Engineer: The target is a bacterial uracil phosphoribosyltransferase: MKKLIVTRHPALVEYLRQLDLVDSSAEVVTHATPDKVAGRHVYGVLPHHLSCLCTAYTEVPLLLPVELRGHELTLAQVEQYAQPVQTYTVQIII

The starting binder is a nanobody: QVQLVESGGGLVQAEGSLRLSCLVSGDVSNIQSMGWYRQAPGKQREFVARISSKGGTSYADSVRGRFTISKDNSKKTLYLQMGSLQPEDTAVYYCRLLSLFSYWGQGTQVTVSS

Backbone model:
Amino acid sequence: MKKLIVTRHPALVEYLRQLDLVDSSAEVVTHATPDKVAGRHVYGVLPHHLSCLCTAYTEVPLLLPVELRGHELTLAQVEQYAQPVQTYTVQIII
Amino acid sequence: QVQLVESGGGLVQAEGSLRLSCLVSGDVSNIQSMGWYRQAPGKQREFVARISSKGGTSYADSVRGRFTISKDNSKKTLYLQMGSLQPEDTAVYYCRLLSLFSYWGQGTQVTVSS
Repeated sequence: MKKLIVTRHPALVEYLRQLDLVDSSAEVVTHATPDKVAGRHVYGVLPHHLSCLCTAYTEVPLLLPVELRGHELTLAQVEQYAQPVQTYTVQIII
Repeated sequence: QVQLVESGGGLVQAEGSLRLSCLVSGDVSNIQSMGWYRQAPGKQREFVARISSKGGTSYADSVRGRFTISKDNSKKTLYLQMGSLQPEDTAVYYCRLLSLFSYWGQGTQVTVSS
């Protein structure tokens, strides 16, 4: 099953590849949908109603200063503001 | 507990070289990467170089071709070989280990005189 990266930042894809968390076969999308994320290992930031559909959800947070929000990031900026990357299973409690 | 201890800083003339070391002590699981950052007086701390657990490297443009990051897993030590040093490289250099948490060393001063 291909890993899925959800991000608008090409530099974040490169960062994850250089950390050996994903390889070149990973699919990249800028927008997550239920069909895309269901049953996959997804990297990015997802709301709970999508992350609960993943087989595994690796949250990739960036603590960006306000002046960088909405701008294309360089790899150096991703490295500067990256936080620990954690993997979860997210479940709905019925 | 996890500790990172940098060494190898000092005063060096422009065009000189230094090698920084960072010794990791304590139990660390799931290491994602290790790297070097630096902070010059009055400036924000900035990224210098990173090495992933499998050896993938990344460098800031300002140091690419002059600095080399490496590690020795058997010695639990991260290195930064700094060549062609310039006064603009003057800063406190910090070792970082990224795992379940982000760990930082105390820093080591590098001063490059012209």

Analyst: All the structures and binding outcomes here come from computation, not from measurement.

Engineer: Numbering sequentially along each chain, how does a binder with isoleucine in place of Ser99 compare with the starting design, our baseline?

Analyst: It is predicted to bind far more weakly. Ser99, in CDR3, only grazes the target's Pro84 and Gln86, and the mutant has no reliable docked position. So light a contact doesn't explain the loss, though a bulky, branched side chain may disturb the loop.

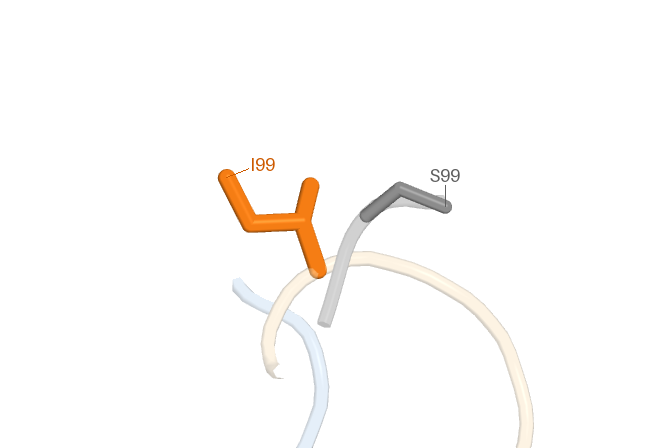
Isoleucine in place of Ser99 is overlaid on the baseline pose, with the old side chain gray, the new one orange and no target residue, blue in these close-ups, near enough to draw. In every panel, a dashed line is a polar contact in that particular model; some don't hold up in repeat predictions, and the text doesn't count them.

Engineer: Are lysine in place of Arg96, phenylalanine in place of Leu98 and leucine in place of Phe101 tolerated together?

Analyst: No, predicted affinity drops. In CDR3, Arg96's hydrogen bond to the target's Ala82 backbone disappears, and Leu98's packing against Pro84 fades to a light touch. Position 101 stays peripheral. Elsewhere the binder's Ser58 gains a hydrogen bond, but Phe47 and Ser52 lose theirs. No single mutation can be blamed.

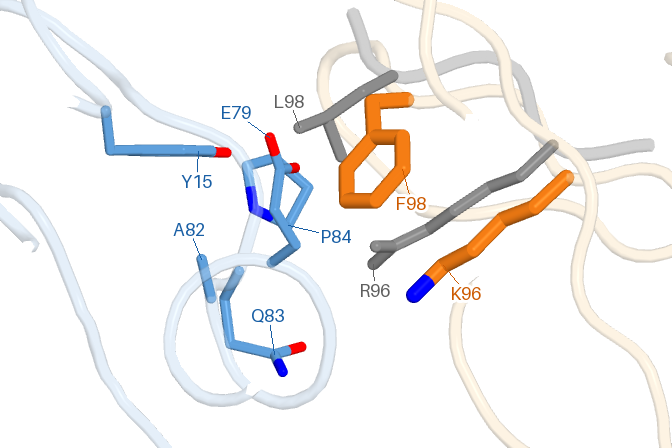
Phenylalanine in place of Leu98 and lysine in place of Arg96 appear with target Ala82 and Pro84.

Engineer: Would you expect asparagine in place of Ser52, lysine in place of Ser58 and tyrosine in place of Phe101 to destabilise the complex?

Analyst: Yes, it is likely destabilised severely, with no dependable pose. In the baseline's CDR2, Ser52 hydrogen-bonds to the target's Gln18 backbone and Ser58 to Glu79, while Phe101 just brushes Pro84. Larger side chains may not fit where those serines sit, but the effects can't be separated.

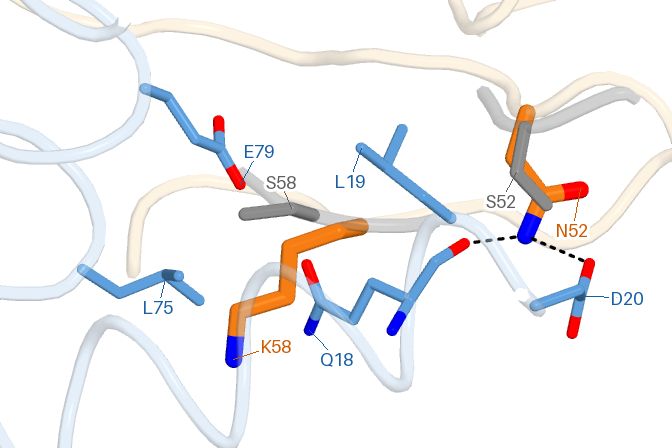
Lysine in place of Ser58 and asparagine in place of Ser52 are shown near target Gln18, Leu19 and Glu79.

Engineer: How does the mutant with only threonine in place of Ser52 bind?

Analyst: More weakly than the baseline, by prediction. Serine bonds to the target's Gln18 backbone and packs against Leu19, whereas threonine merely skims Leu19. The hydroxyl survives, so the added methyl probably keeps it from lining up.

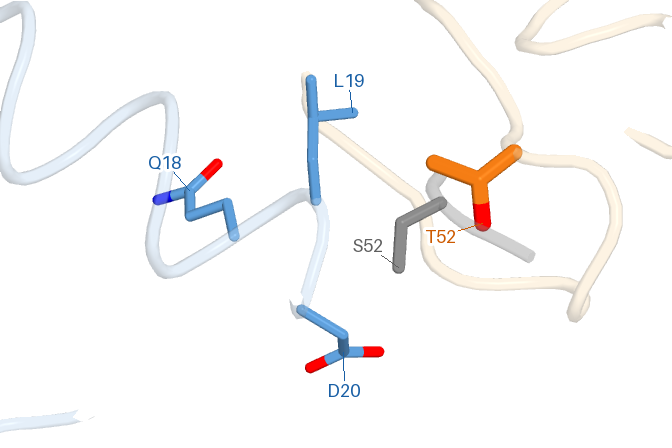
Threonine in place of Ser52 is shown beside target Gln18, Leu19 and Asp20.

Engineer: Does affinity survive threonine in place of Arg50, arginine in place of Lys54 and lysine in place of Leu98?

Analyst: No, computed affinity falls. Arg50, in CDR2, salt-bridges to the target's Glu79 and also contacts Gln18 and Leu19. Threonine keeps only a hydrogen bond and packing with Glu79, and the binder's Ser58 loses its bond there. Arg54 adds a salt bridge to target Asp20, and Lys98 trades Pro84 packing for hydrogen bonds to Tyr15 and the Glu79 and Ala82 backbones. These gains apparently don't cover the losses.

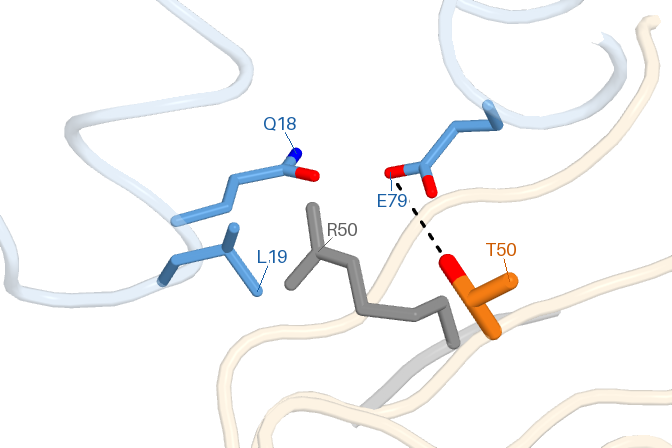
Threonine in place of Arg50 is drawn with target Gln18, Leu19 and Glu79.

Engineer: Would asparagine in place of Lys54, aspartate in place of Arg96 and valine in place of Ser99 destabilise the complex?

Analyst: Yes, a large destabilisation is predicted, and no clear pose emerges. The mutations remove the lysine lying against target Asp20 and the arginine bonded to Ala82. Aspartate can't normally donate a hydrogen bond, and valine branches like isoleucine, so any of the three could contribute.

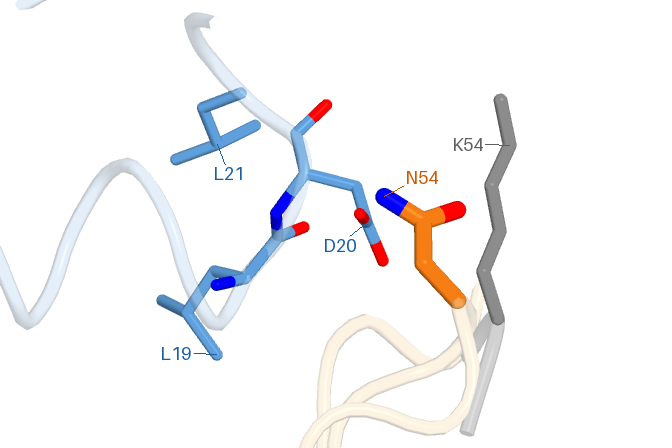
Asparagine in place of Lys54 is overlaid on the baseline pose near target Asp20.

Engineer: Describe how tyrosine in place of Ser58 compares with the baseline.

Analyst: Modelled binding is far weaker, with no settled placement. Ser58 packs against and hydrogen-bonds to the target's Glu79, on a helix. Tyrosine also has a hydroxyl, but its ring probably carries it too far out and crowds the site.

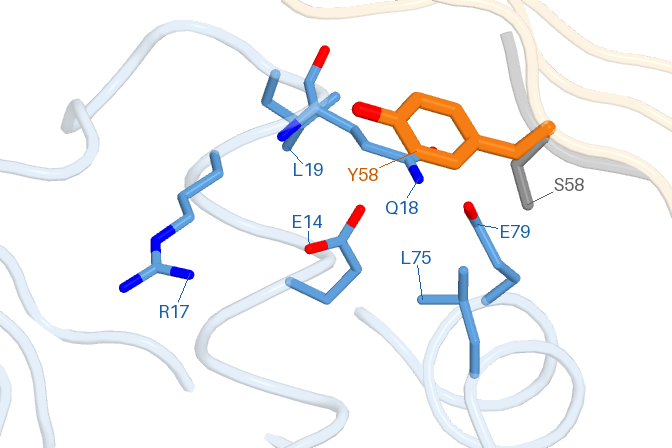
Tyrosine in place of Ser58 is overlaid on the baseline pose near target Gln18, Leu75 and Glu79.

Engineer: Is asparagine in place of Ser33 tolerated?

Analyst: No, affinity is predicted to decline. Ser33, in CDR1, hardly reaches the target's Leu19. Asparagine packs against it and hydrogen-bonds to Tyr15, so the contacts look richer and don't account for the result.

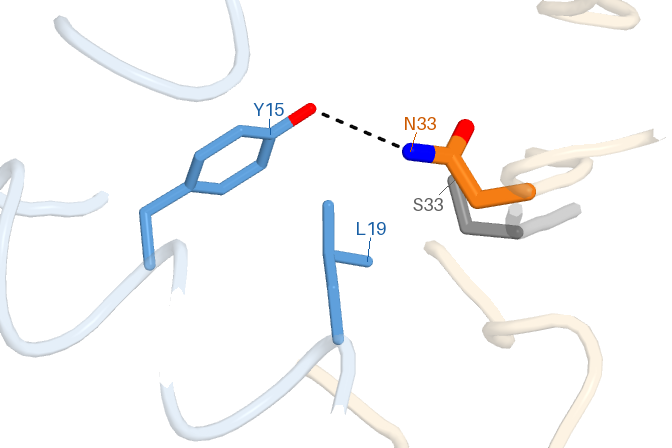
Asparagine in place of Ser33 appears with target Tyr15 and Leu19.

Engineer: Would you expect arginine in place of Leu100 to destabilise the complex?

Analyst: No, the complex is likely stabilised, and this mutant becomes the baseline. Both residues pack against the target's Gln86, on a strand, and bond to it through their own backbone. With unchanged contacts the cause is unclear, though a polar side chain may suit this part of CDR3 better.

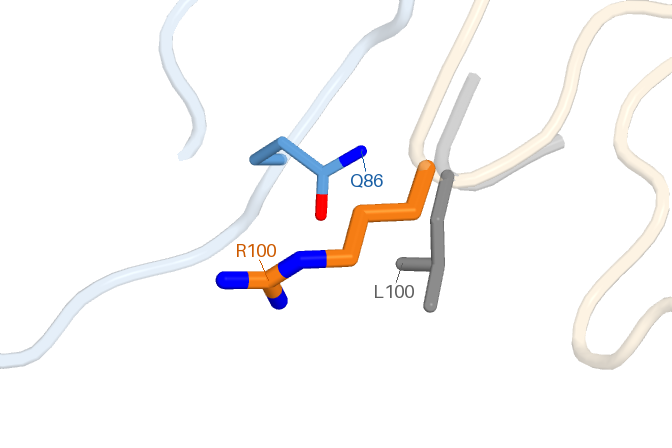
Arginine in place of Leu100 is shown beside target Gln86.

Engineer: How does the binder fare with phenylalanine in place of Gln32, arginine in place of Lys54 and proline in place of Arg100?

Analyst: It is predicted to bind much more weakly, without a credible pose. Gln32, in CDR1, hydrogen-bonds to the target's Val85 backbone, which phenylalanine's ring cannot do. Proline lacks a backbone NH and could upset the bond to Gln86. Arginine retains the charge near Asp20 and looks milder, but nothing isolates it.

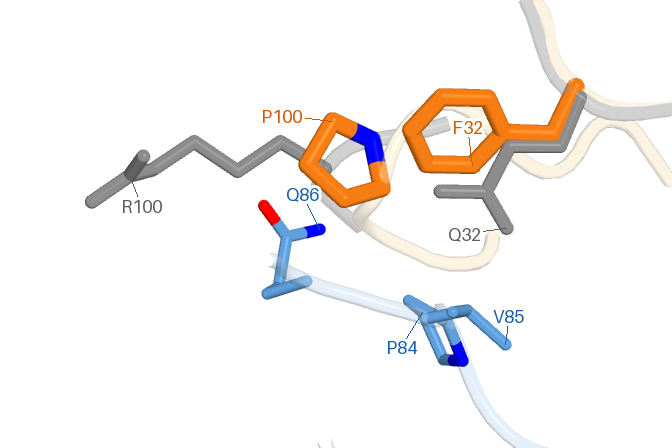
Phenylalanine in place of Gln32 and proline in place of Arg100 are overlaid on the baseline pose near target Val85 and Gln86.

Engineer: Is alanine in place of Ser99 tolerated?

Analyst: Yes, with predicted affinity about unchanged, so the baseline stays. Alanine grazes the target's Pro84 and Gln86 as serine does, although the binder's Ser52 and Arg100 lose some packing. Set beside isoleucine, this suggests that smallness matters here more than the hydroxyl.

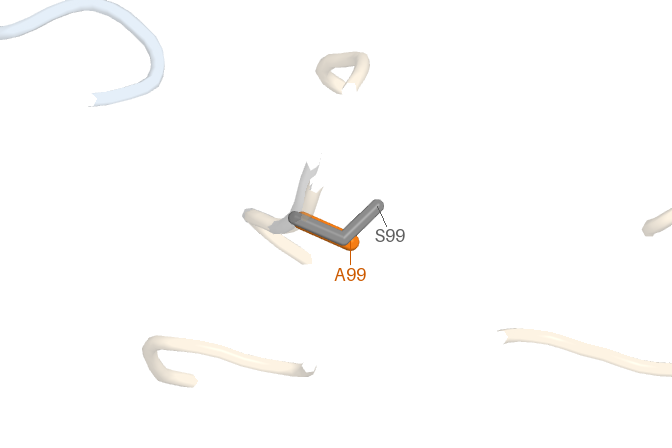
Alanine in place of Ser99 is shown with no target residue close enough to draw.

Engineer: Would glutamate in place of Gln32, threonine in place of Ser33 and serine in place of Thr57 destabilise the complex?

Analyst: Yes, the prediction is a major loss, with no trustworthy pose. Glutamate lacks the amide NH2 that probably bonds to the target's Val85 backbone. Ser33 and CDR2's Thr57 only brush target Leu19 and Gln18, respectively, but they can't be cleared.

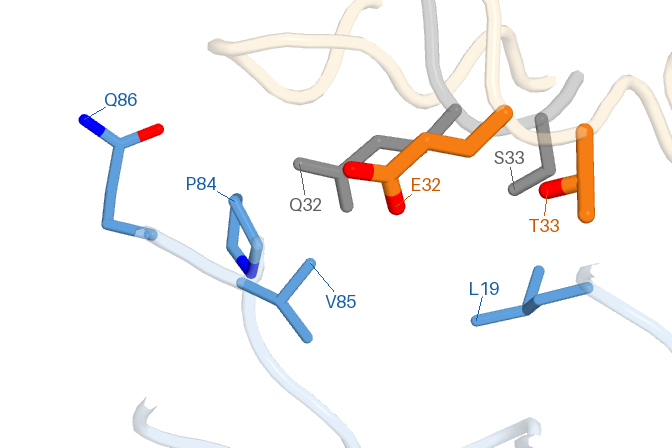
Glutamate in place of Gln32 and threonine in place of Ser33 are shown near target Leu19 and Val85.

Engineer: How does proline in place of Ser33 compare?

Analyst: Expected binding is far weaker, and the mutant finds no definite position. Serine's faint contact with target Leu19 seems too little to explain that. Since asparagine also does worse, the position may need a small residue, with proline additionally straining the backbone.

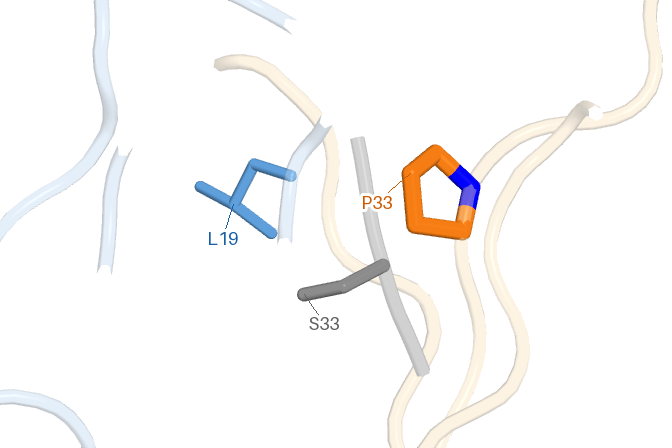
Proline in place of Ser33 is drawn next to target Leu19.

Engineer: Can the binder take tyrosine in place of Arg50 without losing affinity?

Analyst: No, predicted affinity falls sharply, and the pose becomes uncertain. Arg50 links two target helices, contacting Gln18 and Leu19 on one and salt-bridging to Glu79 on the other. Tyrosine, like threonine earlier, lacks the charge and flexible reach that this probably requires.

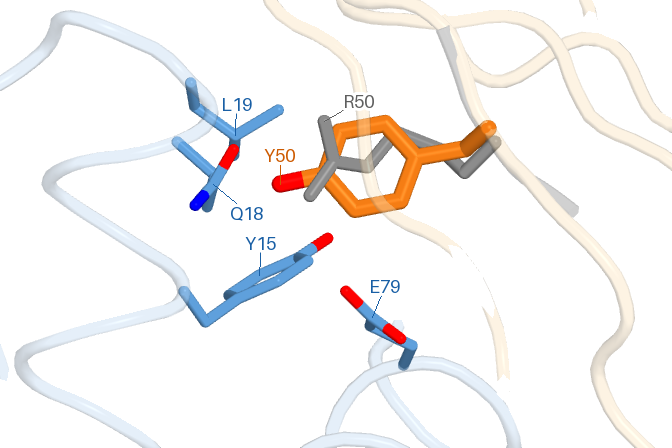
Tyrosine in place of Arg50 appears among target Tyr15, Gln18, Leu19 and Glu79.

Engineer: Would you expect asparagine in place of Ser58, phenylalanine in place of Arg96 and valine in place of Leu98 to destabilise the complex?

Analyst: Yes, likely by a lot, as no convincing pose remains. Three baseline contacts are at stake, with target Glu79, Ala82 and Pro84. Phenylalanine can't replace arginine's hydrogen bond, and valine may be too short to reach Pro84, but each mutation's share is unknown.

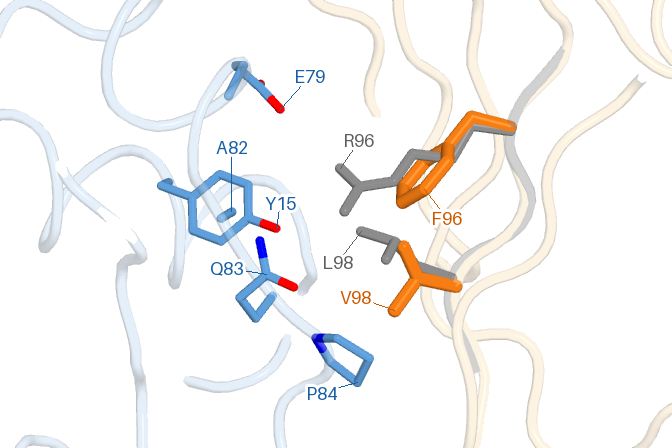
Phenylalanine in place of Arg96 and valine in place of Leu98 are overlaid on the baseline pose near target Ala82 and Pro84.

Engineer: Describe the mutant with alanine in place of Ser53, arginine in place of Gly56 and alanine in place of Ser99.

Analyst: It is predicted to bind more tightly, and all three mutations enter the baseline. In CDR2, Gly56 scarcely meets the target's Gln18, whereas arginine packs against it and salt-bridges to Asp20. Position 53 has no lasting contact either way, and the binder's Arg100 loses its packing on Gln86. Ala99 alone is about neutral, so Arg56 is the plausible source, though it isn't separated from Ala53.

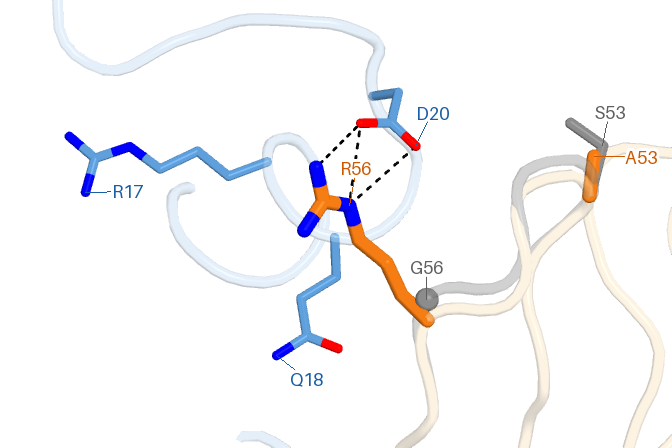
Arginine in place of Gly56 and alanine in place of Ser53 are shown with target Arg17, Gln18 and Asp20.

Engineer: Are aspartate in place of Ser58, leucine in place of Arg96 and phenylalanine in place of Leu98 tolerated?

Analyst: No, computed affinity drops steeply, leaving no reliable pose. Aspartate would face the target's Glu79 with a like charge, leucine can't bond to Ala82 as arginine does, and phenylalanine may fit Pro84 poorly. Any or all could be responsible.

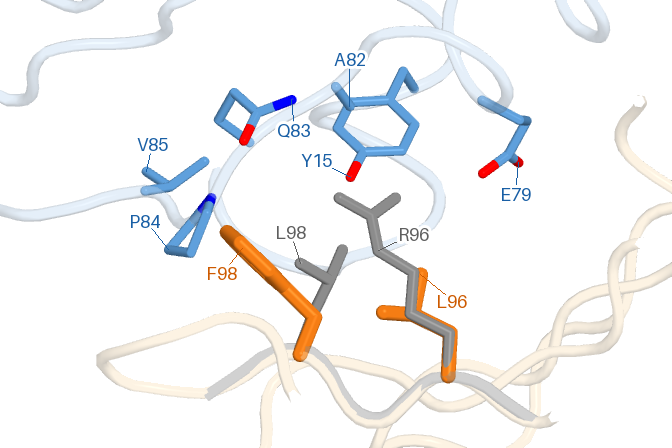
Phenylalanine in place of Leu98 and leucine in place of Arg96 are overlaid on the baseline pose near target Ala82 and Pro84.

Engineer: Would tyrosine in place of Phe101 destabilise the complex?

Analyst: No, stability likely stays about the same, and the baseline keeps phenylalanine. Either ring only skims the target's Pro84. This points to the two serine replacements as the trouble in the earlier mutant carrying Tyr101.

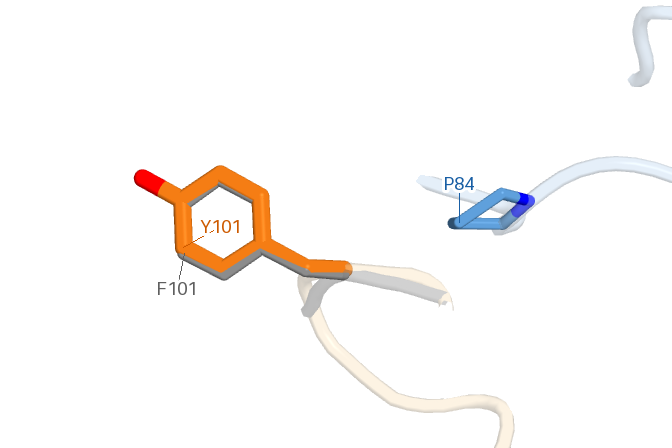
Tyrosine in place of Phe101 is shown near target Pro84.

Engineer: How does the mutant with arginine in place of Ser52, glutamate in place of Arg56 and valine in place of Arg96 bind?

Analyst: Far more weakly in the prediction, with no clear docking position. Glutamate puts a negative charge where arginine pairs with target Asp20, and valine can't supply the bond to Ala82. Ser52 now only brushes target residues 18 to 20, but arginine may crowd them. The causes remain entangled.

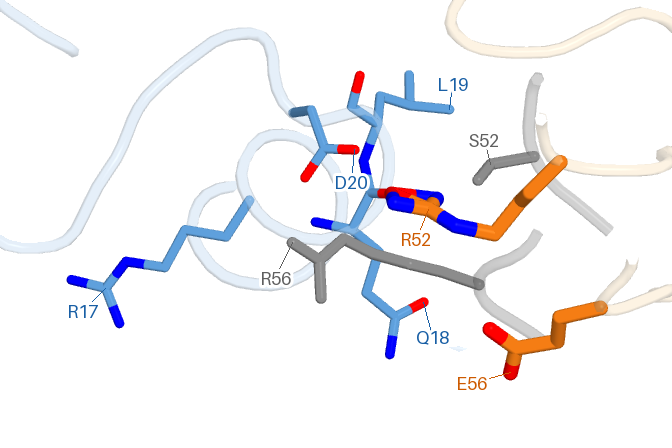
Arginine in place of Ser52 and glutamate in place of Arg56 appear near target Gln18, Leu19 and Asp20.

Engineer: Which design comes out best overall?

Analyst: The one carrying Ala53, Arg56, Ala99 and Arg100, which has a confidently modelled interface and is predicted to bind far better than the start: QVQLVESGGGLVQAEGSLRLSCLVSGDVSNIQSMGWYRQAPGKQREFVARISAKGRTSYADSVRGRFTISKDNSKKTLYLQMGSLQPEDTAVYYCRLLARFSYWGQGTQVTVSS

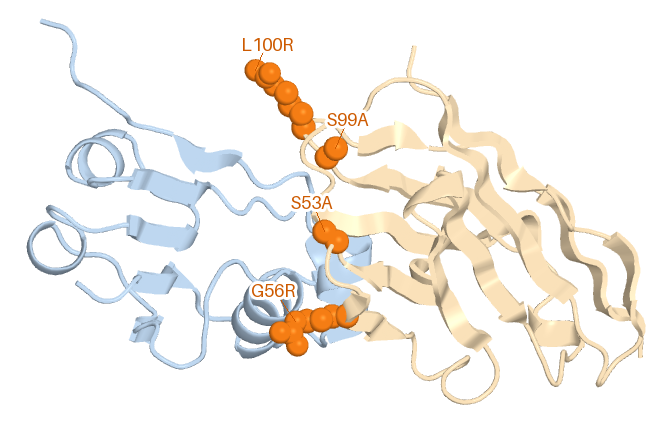
The final complex shows the target in pale blue, the binder in pale orange and the side chains that differ from the start as orange spheres.

Engineer: What does this target want from a binder?

Analyst: The predictions favor positive charge facing its acidic residues, with the binder's Arg50 at Glu79 and Arg56, alongside Lys54, at Asp20. They also favor hydrogen bonds to the target's backbone, from Gln32 to Val85 and Arg96 to Ala82, although those two binder residues change only in combinations. Leu98 and Ser102 pack against target Pro84, and arginine is preferred to leucine at 100, beside Gln86. The framework's Tyr37, Arg45 and Phe47, never mutated here, hold the target helix around Glu79 and Gln80.

The modelled binder does best with small side chains: serine at 33, 52 and 58, and serine or alanine at 99. Position 101 accepts phenylalanine or tyrosine. The predictions argue against bulk at those small positions, proline at 33 and loss of Arg50, and, less directly, against acidic side chains facing the target's Asp20 or Glu79.